Sequence changes in a minibinder designed against a Pvc16 N-terminal domain-containing protein

The target is a Pvc16 N-terminal domain-containing protein from Sorangium cellulosum.

Target sequence: MADAHAIFETSRALQRLLQEELSVLPISASQIRVESLDLLPDPVPPPRITIFLFNLQENPYLMNQPPVTRARPAGQAEIVQPPLAIDLDYMICAWAATADEEQQLLGDVLRVLNDAPTIAAPQLGPAWERGEAVELALVNLPIEEQVRLWSAFGFKRFKLALYYRARSVPIASRRATREPLVRERRVAVEVK

Starting binder sequence: SRREEAIRLVREAAEQDDLDELLRIVDEVAEEGGGSEDAKRLVALLVHVFVNALADAEEARRRS

In silico complex, binder last:
Amino acid sequence: MADAHAIFETSRALQRLLQEELSVLPISASQIRVESLDLLPDPVPPPRITIFLFNLQENPYLMNQPPVTRARPAGQAEIVQPPLAIDLDYMICAWAATADEEQQLLGDVLRVLNDAPTIAAPQLGPAWERGEAVELALVNLPIEEQVRLWSAFGFKRFKLALYYRARSVPIASRRATREPLVRERRVAVEVK
Amino acid sequence: SRREEAIRLVREAAEQDDLDELLRIVDEVAEEGGGSEDAKRLVALLVHVFVNALADAEEARRRS
């Protein structure tokens, strides 16, 4: 089951990341939006950057790790659950008056995201500990999958877009930080 | 439909800036779907509806 809280925080953080780069992006903060293709305004008012989460995947490597117990100074103990290991796949589109302007805006987005491949905990929210992050990677989505996505959401033709995978860094410390320490538990640990 | 009802409830939650209500609705959808791909896609859609509605509320405040 996907952690809806982490999905929300990641989507908002990606929006905010672009909203903080308005000196590079020729667009206003209110025009950078997390939107489903299904629910876009008709017509889409230019200019706009749309951020669309279209897929959730479990990361088998992180999901196979057992919980760990972490000792702390002063006799504290912490039960750390396995990291919530999901990959979030985003489609980022630019909407502008001309195709050339759309391509330029997408190129600007690409530069911004390549310069910021990690969304750190302060940008994700107060429940995230320092050291927790989301990592962004550009994905080469095959053309047939792009066509399938656009058709699935009612568009008659596909549009040039950037596809990014966001990999959530573990949030297990967030749960552990919120619980009072009252006991210690031993678990088998396999470390990579 | 269930999809349309969930979207309405999430929009209402967004009007009240009620993240806890979003999370409750999403958890129900995920449990009902048992981890299916359709359930995962609906969860993603509901998160988009909520975040988009928050952006609309921020835009409305700026115009006033």

Every structure described here, and the effect of every sequence change, is computed rather than measured.

1. The first mutant carries N52A in the binder's third helix, where the asparagine rests against target R33. Predicted binding is essentially unchanged, and the starting design remains the reference. A52 forms a backbone hydrogen bond to R33, which needs no particular side chain, so the asparagine amide seems dispensable here.

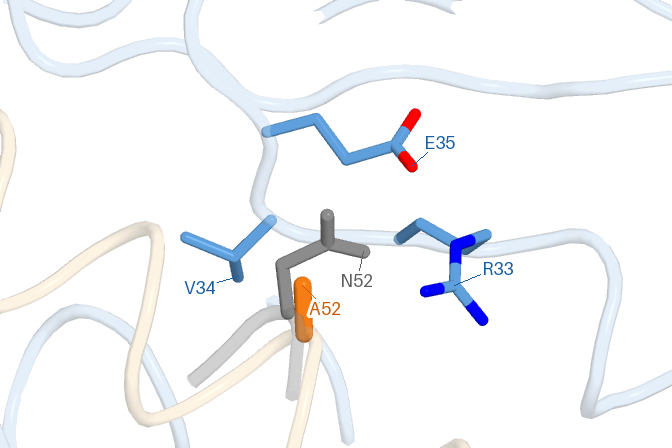
Binder change N52A beside target R33, V34 and E35, with the old side chain gray, the new one orange and target residues blue. Throughout, dashed lines are the polar contacts of just the one model drawn; only those that persist from model to model count as bonds in the text.

2. L45M replaces a third-helix leucine that lies against target L39. The modelled interaction gets weaker, and the change is dropped. The mutant cannot be placed reliably on the target, so its contacts are uncertain. Methionine is also hydrophobic, but its longer, more flexible chain may fit L39 less snugly.

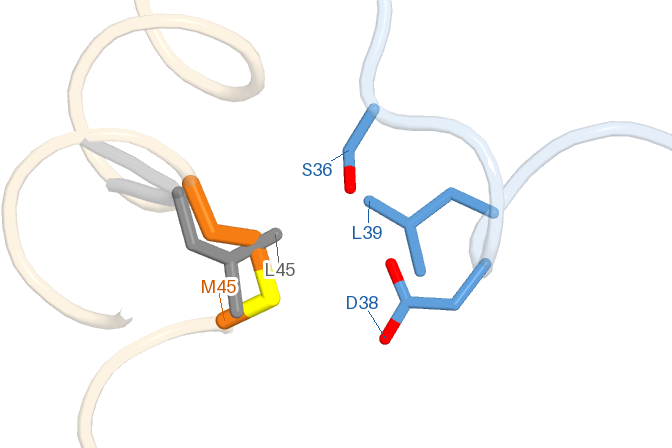
Binder change L45M with target S36, D38 and L39.

3. Near the end of the same helix, E59N alters a glutamate with no consistent target contact. The change is predicted to impair binding and is not kept. No dependable binding arrangement emerges, and the contacts do not explain the loss, although asparagine is generally less favorable in a helix than glutamate.

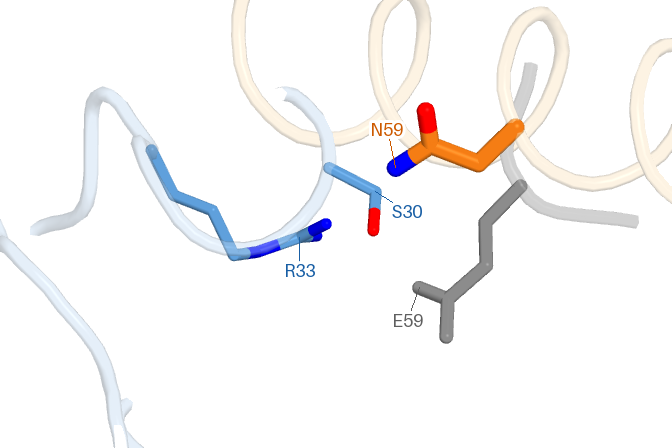
Binder change E59N with target S30 and R33.

4. A55L enlarges a third-helix alanine that only grazes target Q15. Affinity is expected to fall, and the reference stands. The mutant's position on the target is uncertain; a bulky nonpolar group may be poorly suited to the neighborhood of a polar glutamine.

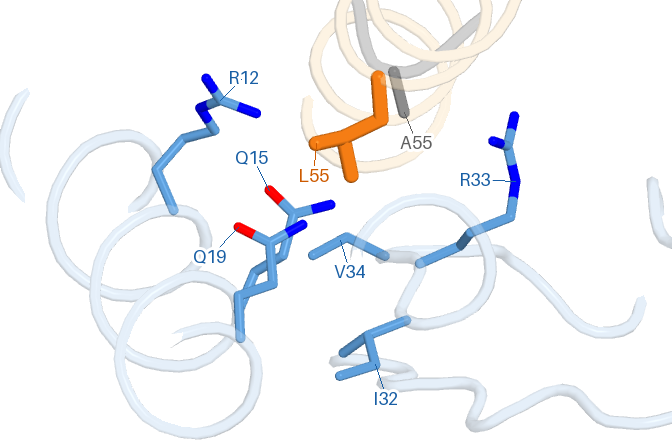
Binder change A55L, laid onto the earlier design's pose, with target R12, Q15, R33 and their neighbors.

5. L45A shortens the binder leucine that meets target L39. The modelled interface deteriorates, so leucine stays. Again there is no trustworthy placement to inspect, but alanine is probably too short to reach L39. Together with the methionine result, this suggests that both size and shape matter at position 45.

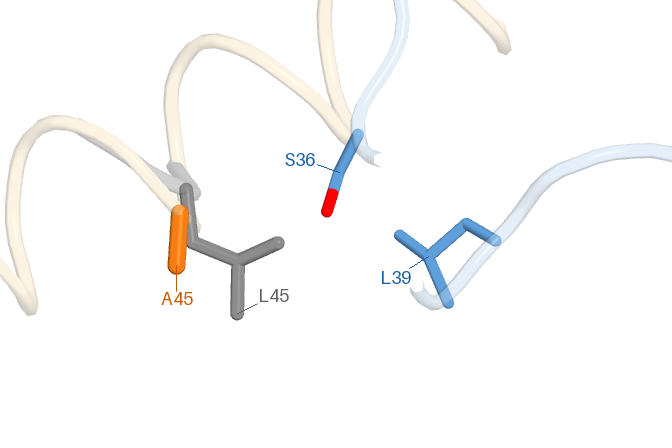
Binder change L45A, laid onto the earlier design's pose, with target S36 and L39.

6. H48N changes a histidine in the middle of the third helix, which touches target V34, E35, F52 and L53 and hydrogen-bonds to the L53 backbone. The modelled interaction becomes much stronger, and this mutant is the new reference. N48 retains that hydrogen bond and the contacts with V34, E35 and L53, but not F52. Elsewhere, binder V43 reaches target L56, while binder A30 loses its close contact with target M1. A compact amide probably satisfies the backbone with less crowding than a ring, letting the helix settle more comfortably.

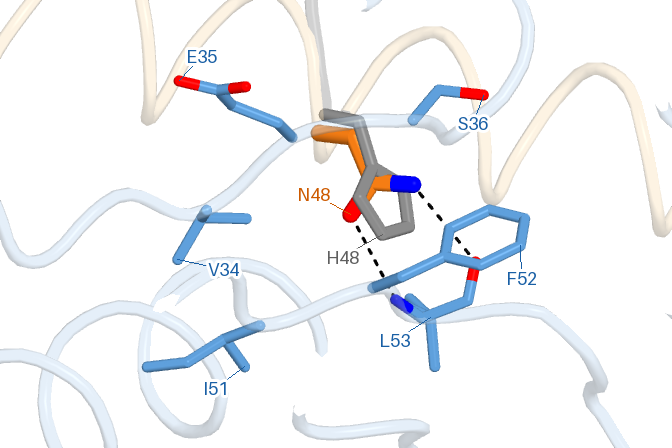
Binder change H48N with target V34, E35, S36, I51, F52 and L53.

7. In the next mutant, D56S removes a third-helix aspartate that forms a salt bridge with target R33. This is expected to reduce affinity, and the aspartate is retained. Serine still hydrogen-bonds to R33, but a neutral hydroxyl presumably cannot replace the attraction between opposite charges.

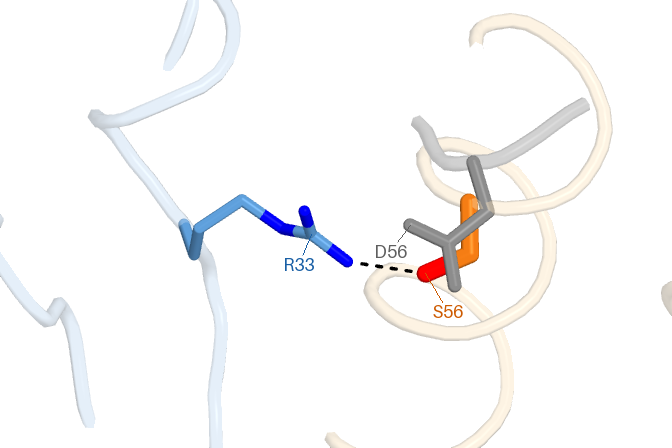
Binder change D56S with target R33.

8. L54E puts an acidic residue in place of a third-helix leucine that leans on target F8. The modelled interface deteriorates sharply, and the change is discarded. E54 still touches F8 and even forms a salt bridge with target R12. The likely cost is a charge against the aromatic ring: a carboxylate is expensive to shield from water, and the new ion pair apparently does not compensate.

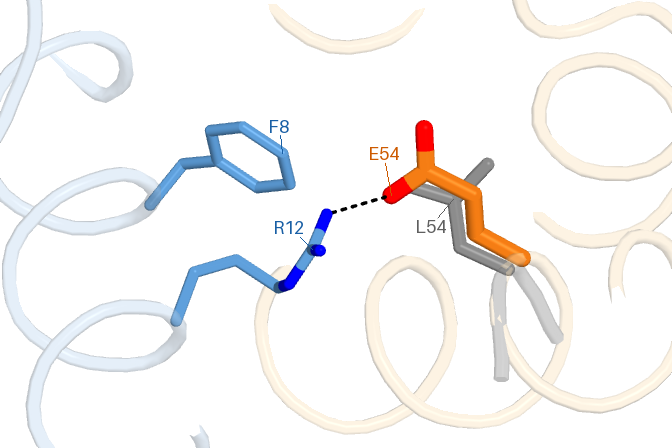
Binder change L54E with target F8 and R12.

9. A55L is now made in the N48 reference, where the binder's alanine lightly brushes target Q15 and R33. It is again predicted to impair binding and is set aside. The binder shifts, and L55 lies against target F8, R12 and V34. Binder N48 gains contact with target F52, and binder N52 hydrogen-bonds to the target's V34 backbone. However, the second helix loses its contacts from L19, L23 and V26 to target F8, H5 and A4, respectively. Making room for leucine seems to sacrifice more packing than it adds.

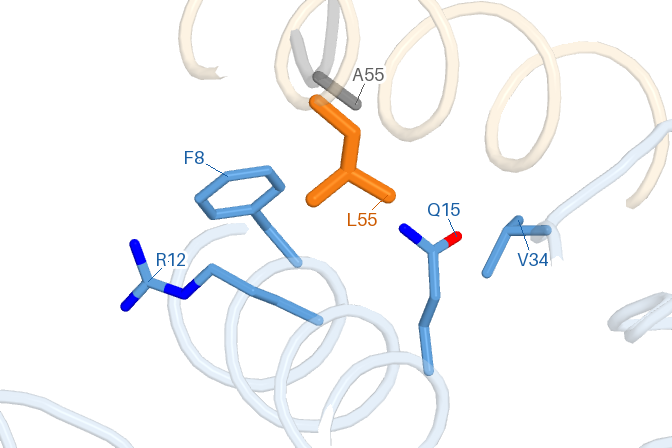
Binder change A55L, with the old binder laid onto the new pose, beside target F8, R12, Q15 and V34.

10. A30N alters a second-helix alanine that in the reference makes only marginal contact with target M1. The modelled interaction gets far weaker, so alanine is kept. The mutant has no reliable placement, and so slight a contact hardly explains so large an effect. A bigger, polar side chain might disturb the helix or its approach to the target's N-terminus.

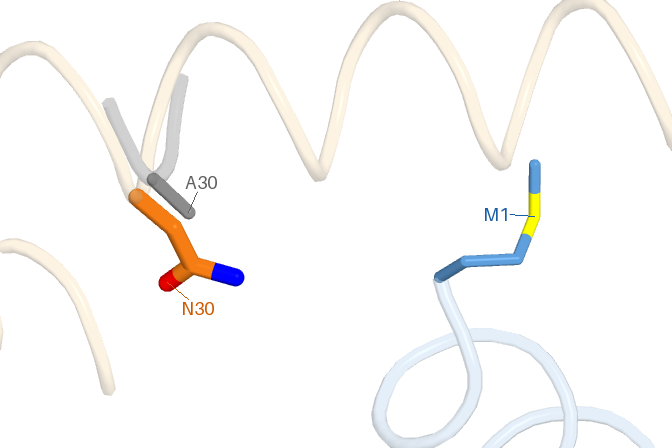
Binder change A30N with target M1.

11. With A55V, a branched side chain replaces the binder alanine that skims target Q15 and R33. Expected affinity declines, and the reference is unchanged. V55 rests against R33 but can neither pair with its charge nor hydrogen-bond through its side chain. As with leucine, extra nonpolar bulk appears a poor match for this site.

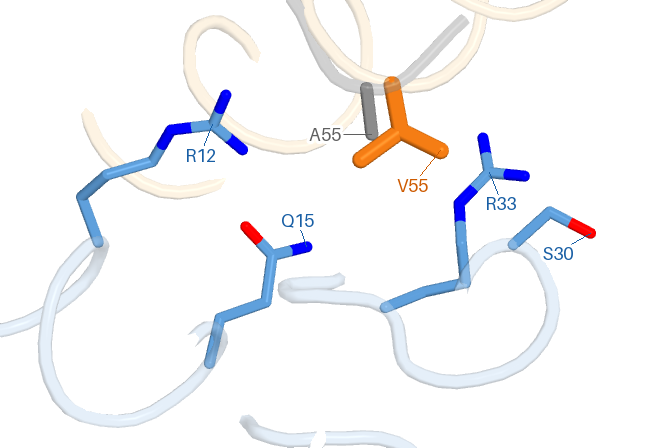
Binder change A55V with target R12, Q15, S30 and R33.

12. A55D substitutes aspartate for the same alanine, at the fringe of target Q15 and R33. The change is predicted to improve binding greatly and enters the reference alongside H48N. D55 forms salt bridges with target R12 and R33, lies against R33 and hydrogen-bonds to Q15. Binder N48 and N52 gain hydrogen bonds to target S36 and the V34 backbone, respectively, and binder E59 pairs with R33. A short acidic side chain plausibly complements this basic, polar site in a way that alanine, valine and leucine cannot.

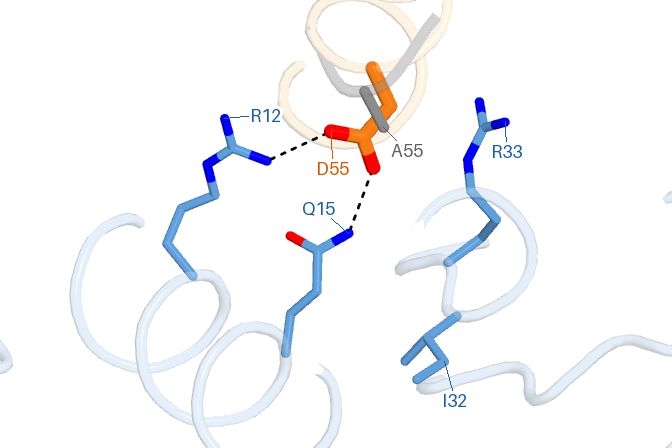
Binder change A55D with target R12, Q15, I32 and R33.

13. E58P introduces proline late in the third helix, replacing a glutamate in faint contact with target R12. The modelled interface gets worse, and the change is rejected. P58 has no lasting target contact, and the bonds from binder N48 to target S36 and from binder E59 to target R33 disappear. Proline lacks the backbone NH that a helix needs, so it probably distorts the segment just beyond D55.

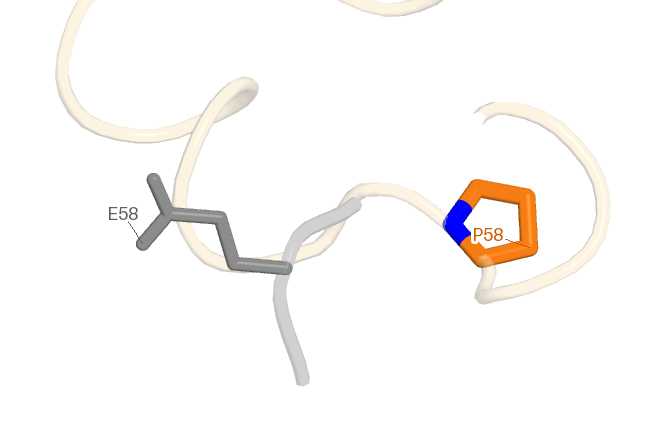
Binder change E58P, with the old binder laid onto the new pose and no target residue close enough to be drawn.

14. D27F replaces a second-helix aspartate that has no persistent target partner. The modelled interaction is about as strong as before, and the reference is retained. F27 finds no steady partner either, which probably explains the neutral result. Binder V47 trades target F8 for L53, and binder N48 touches target S36 without the hydrogen bond, with no evident net effect.

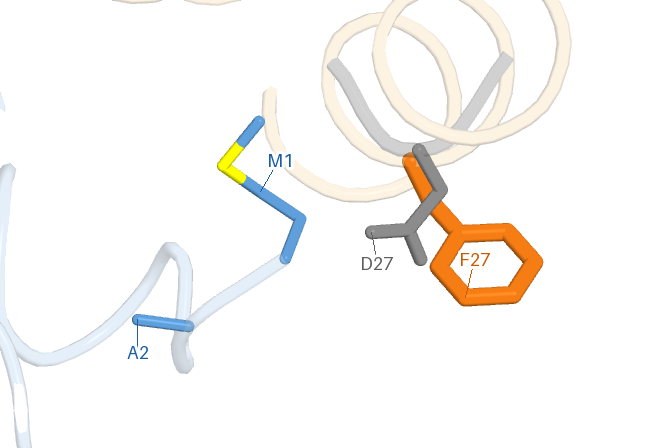
Binder change D27F with target M1 and A2.

15. G34R+N52S combines two binder changes. G34, in the loop before the third helix, makes no regular target contact; N52 touches target E35 and forms a backbone hydrogen bond to R33 and a hydrogen bond to the V34 backbone. The pair is expected to enhance affinity, and both are carried forward. Binder R34 stays clear of any steady contact. S52 keeps the backbone bond to R33, loses the bond to V34 and adds hydrogen bonds to R33 and E35, while binder N48 packs against target S36. A small hydroxyl may suit this polar edge, but the arginine could act through the loop or overall charge, so neither change can be credited alone.

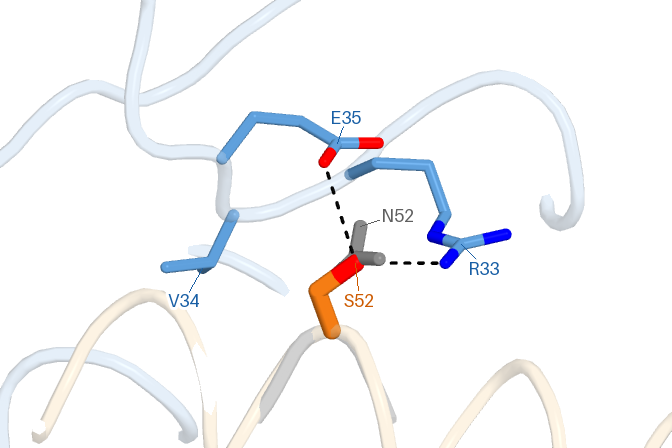
Binder change N52S with target R33, V34 and E35.

16. N48V replaces the binder asparagine that contacts target V34, E35, S36 and L53 and hydrogen-bonds to the L53 backbone. The modelled interaction weakens, so asparagine stays. Valine still touches V34, E35 and S36 but loses L53 entirely. Binder D27 reaches target M1, whereas binder L19, V43 and L45 lose target H5, L56 and L39, respectively. Taken with the histidine comparison, this suggests that position 48 needs both compactness and a hydrogen-bonding group.

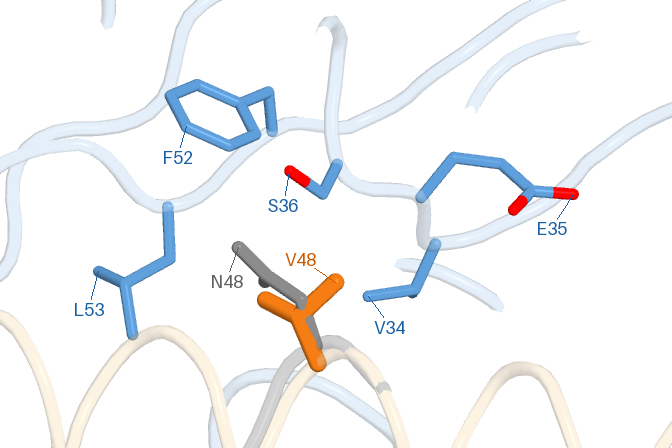
Binder change N48V with target V34, E35, S36, F52 and L53.

17. E37Q neutralizes a glutamate at the start of the third helix, in glancing contact with target N55. The change leaves predicted binding much the same and is not adopted. Q37 grazes target N55 and L56, and binder D27 picks up target M1. Charge seems to matter little at this peripheral position.

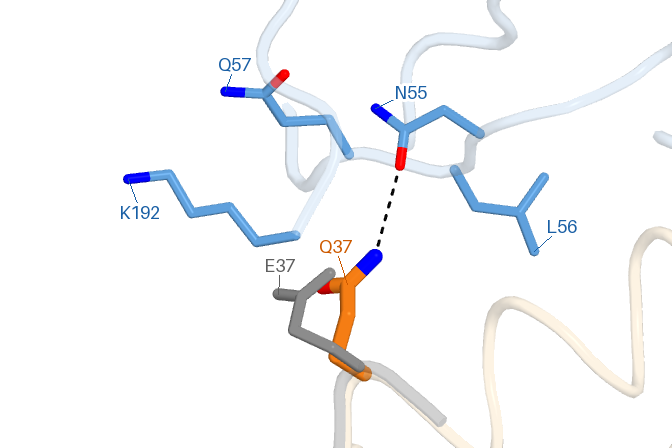
Binder change E37Q with target N55, L56, Q57 and K192.

The best design overall is G34R+H48N+N52S+A55D. Its interface is predicted with confidence, and its modelled interaction is far stronger than that of the starting design.

Final binder sequence: SRREEAIRLVREAAEQDDLDELLRIVDEVAEEGRGSEDAKRLVALLVNVFVSALDDAEEARRRS

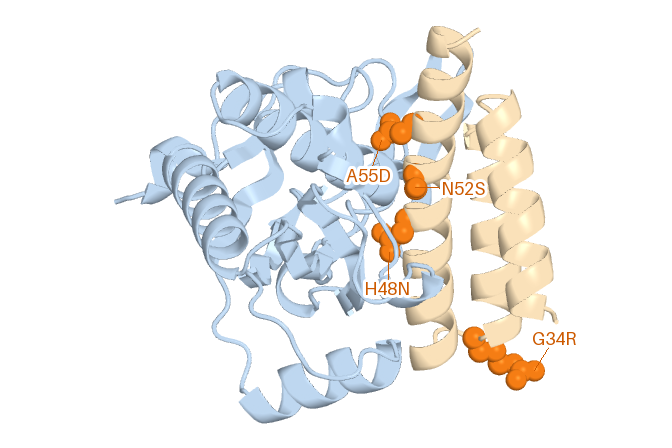
The final complex, with the target pale blue, the binder pale orange and side chains that differ from the start as orange spheres.

The predictions favor a binder that matches both the nonpolar and the charged parts of this target. Binder L19, L23, V26, V47, F50, V51 and L54 cover the helical face around target A4, H5, I7 and F8, while V43, A44 and L45 meet target L56, L53 and L39. Of these binder positions, only 45 and 54 are varied, and leucine is preferred at both. Position 48 favors a compact polar side chain, asparagine, that bonds to the target's L53 backbone. The basic site at target R12 and R33 favors aspartates at binder positions 55 and 56. Position 52 accepts small residues, with serine favored in combination with the loop arginine at 34. An untested salt bridge also joins binder R3 to target D38.

The same predictions argue against an acidic residue at 54 beside target F8, nonpolar bulk at 55, loss of the charge at 56 or of the hydrogen bond at 48, and proline at 58. Asparagine is also disfavored at 30 and, in the starting design, at 59, although neither position has much contact with the target when changed.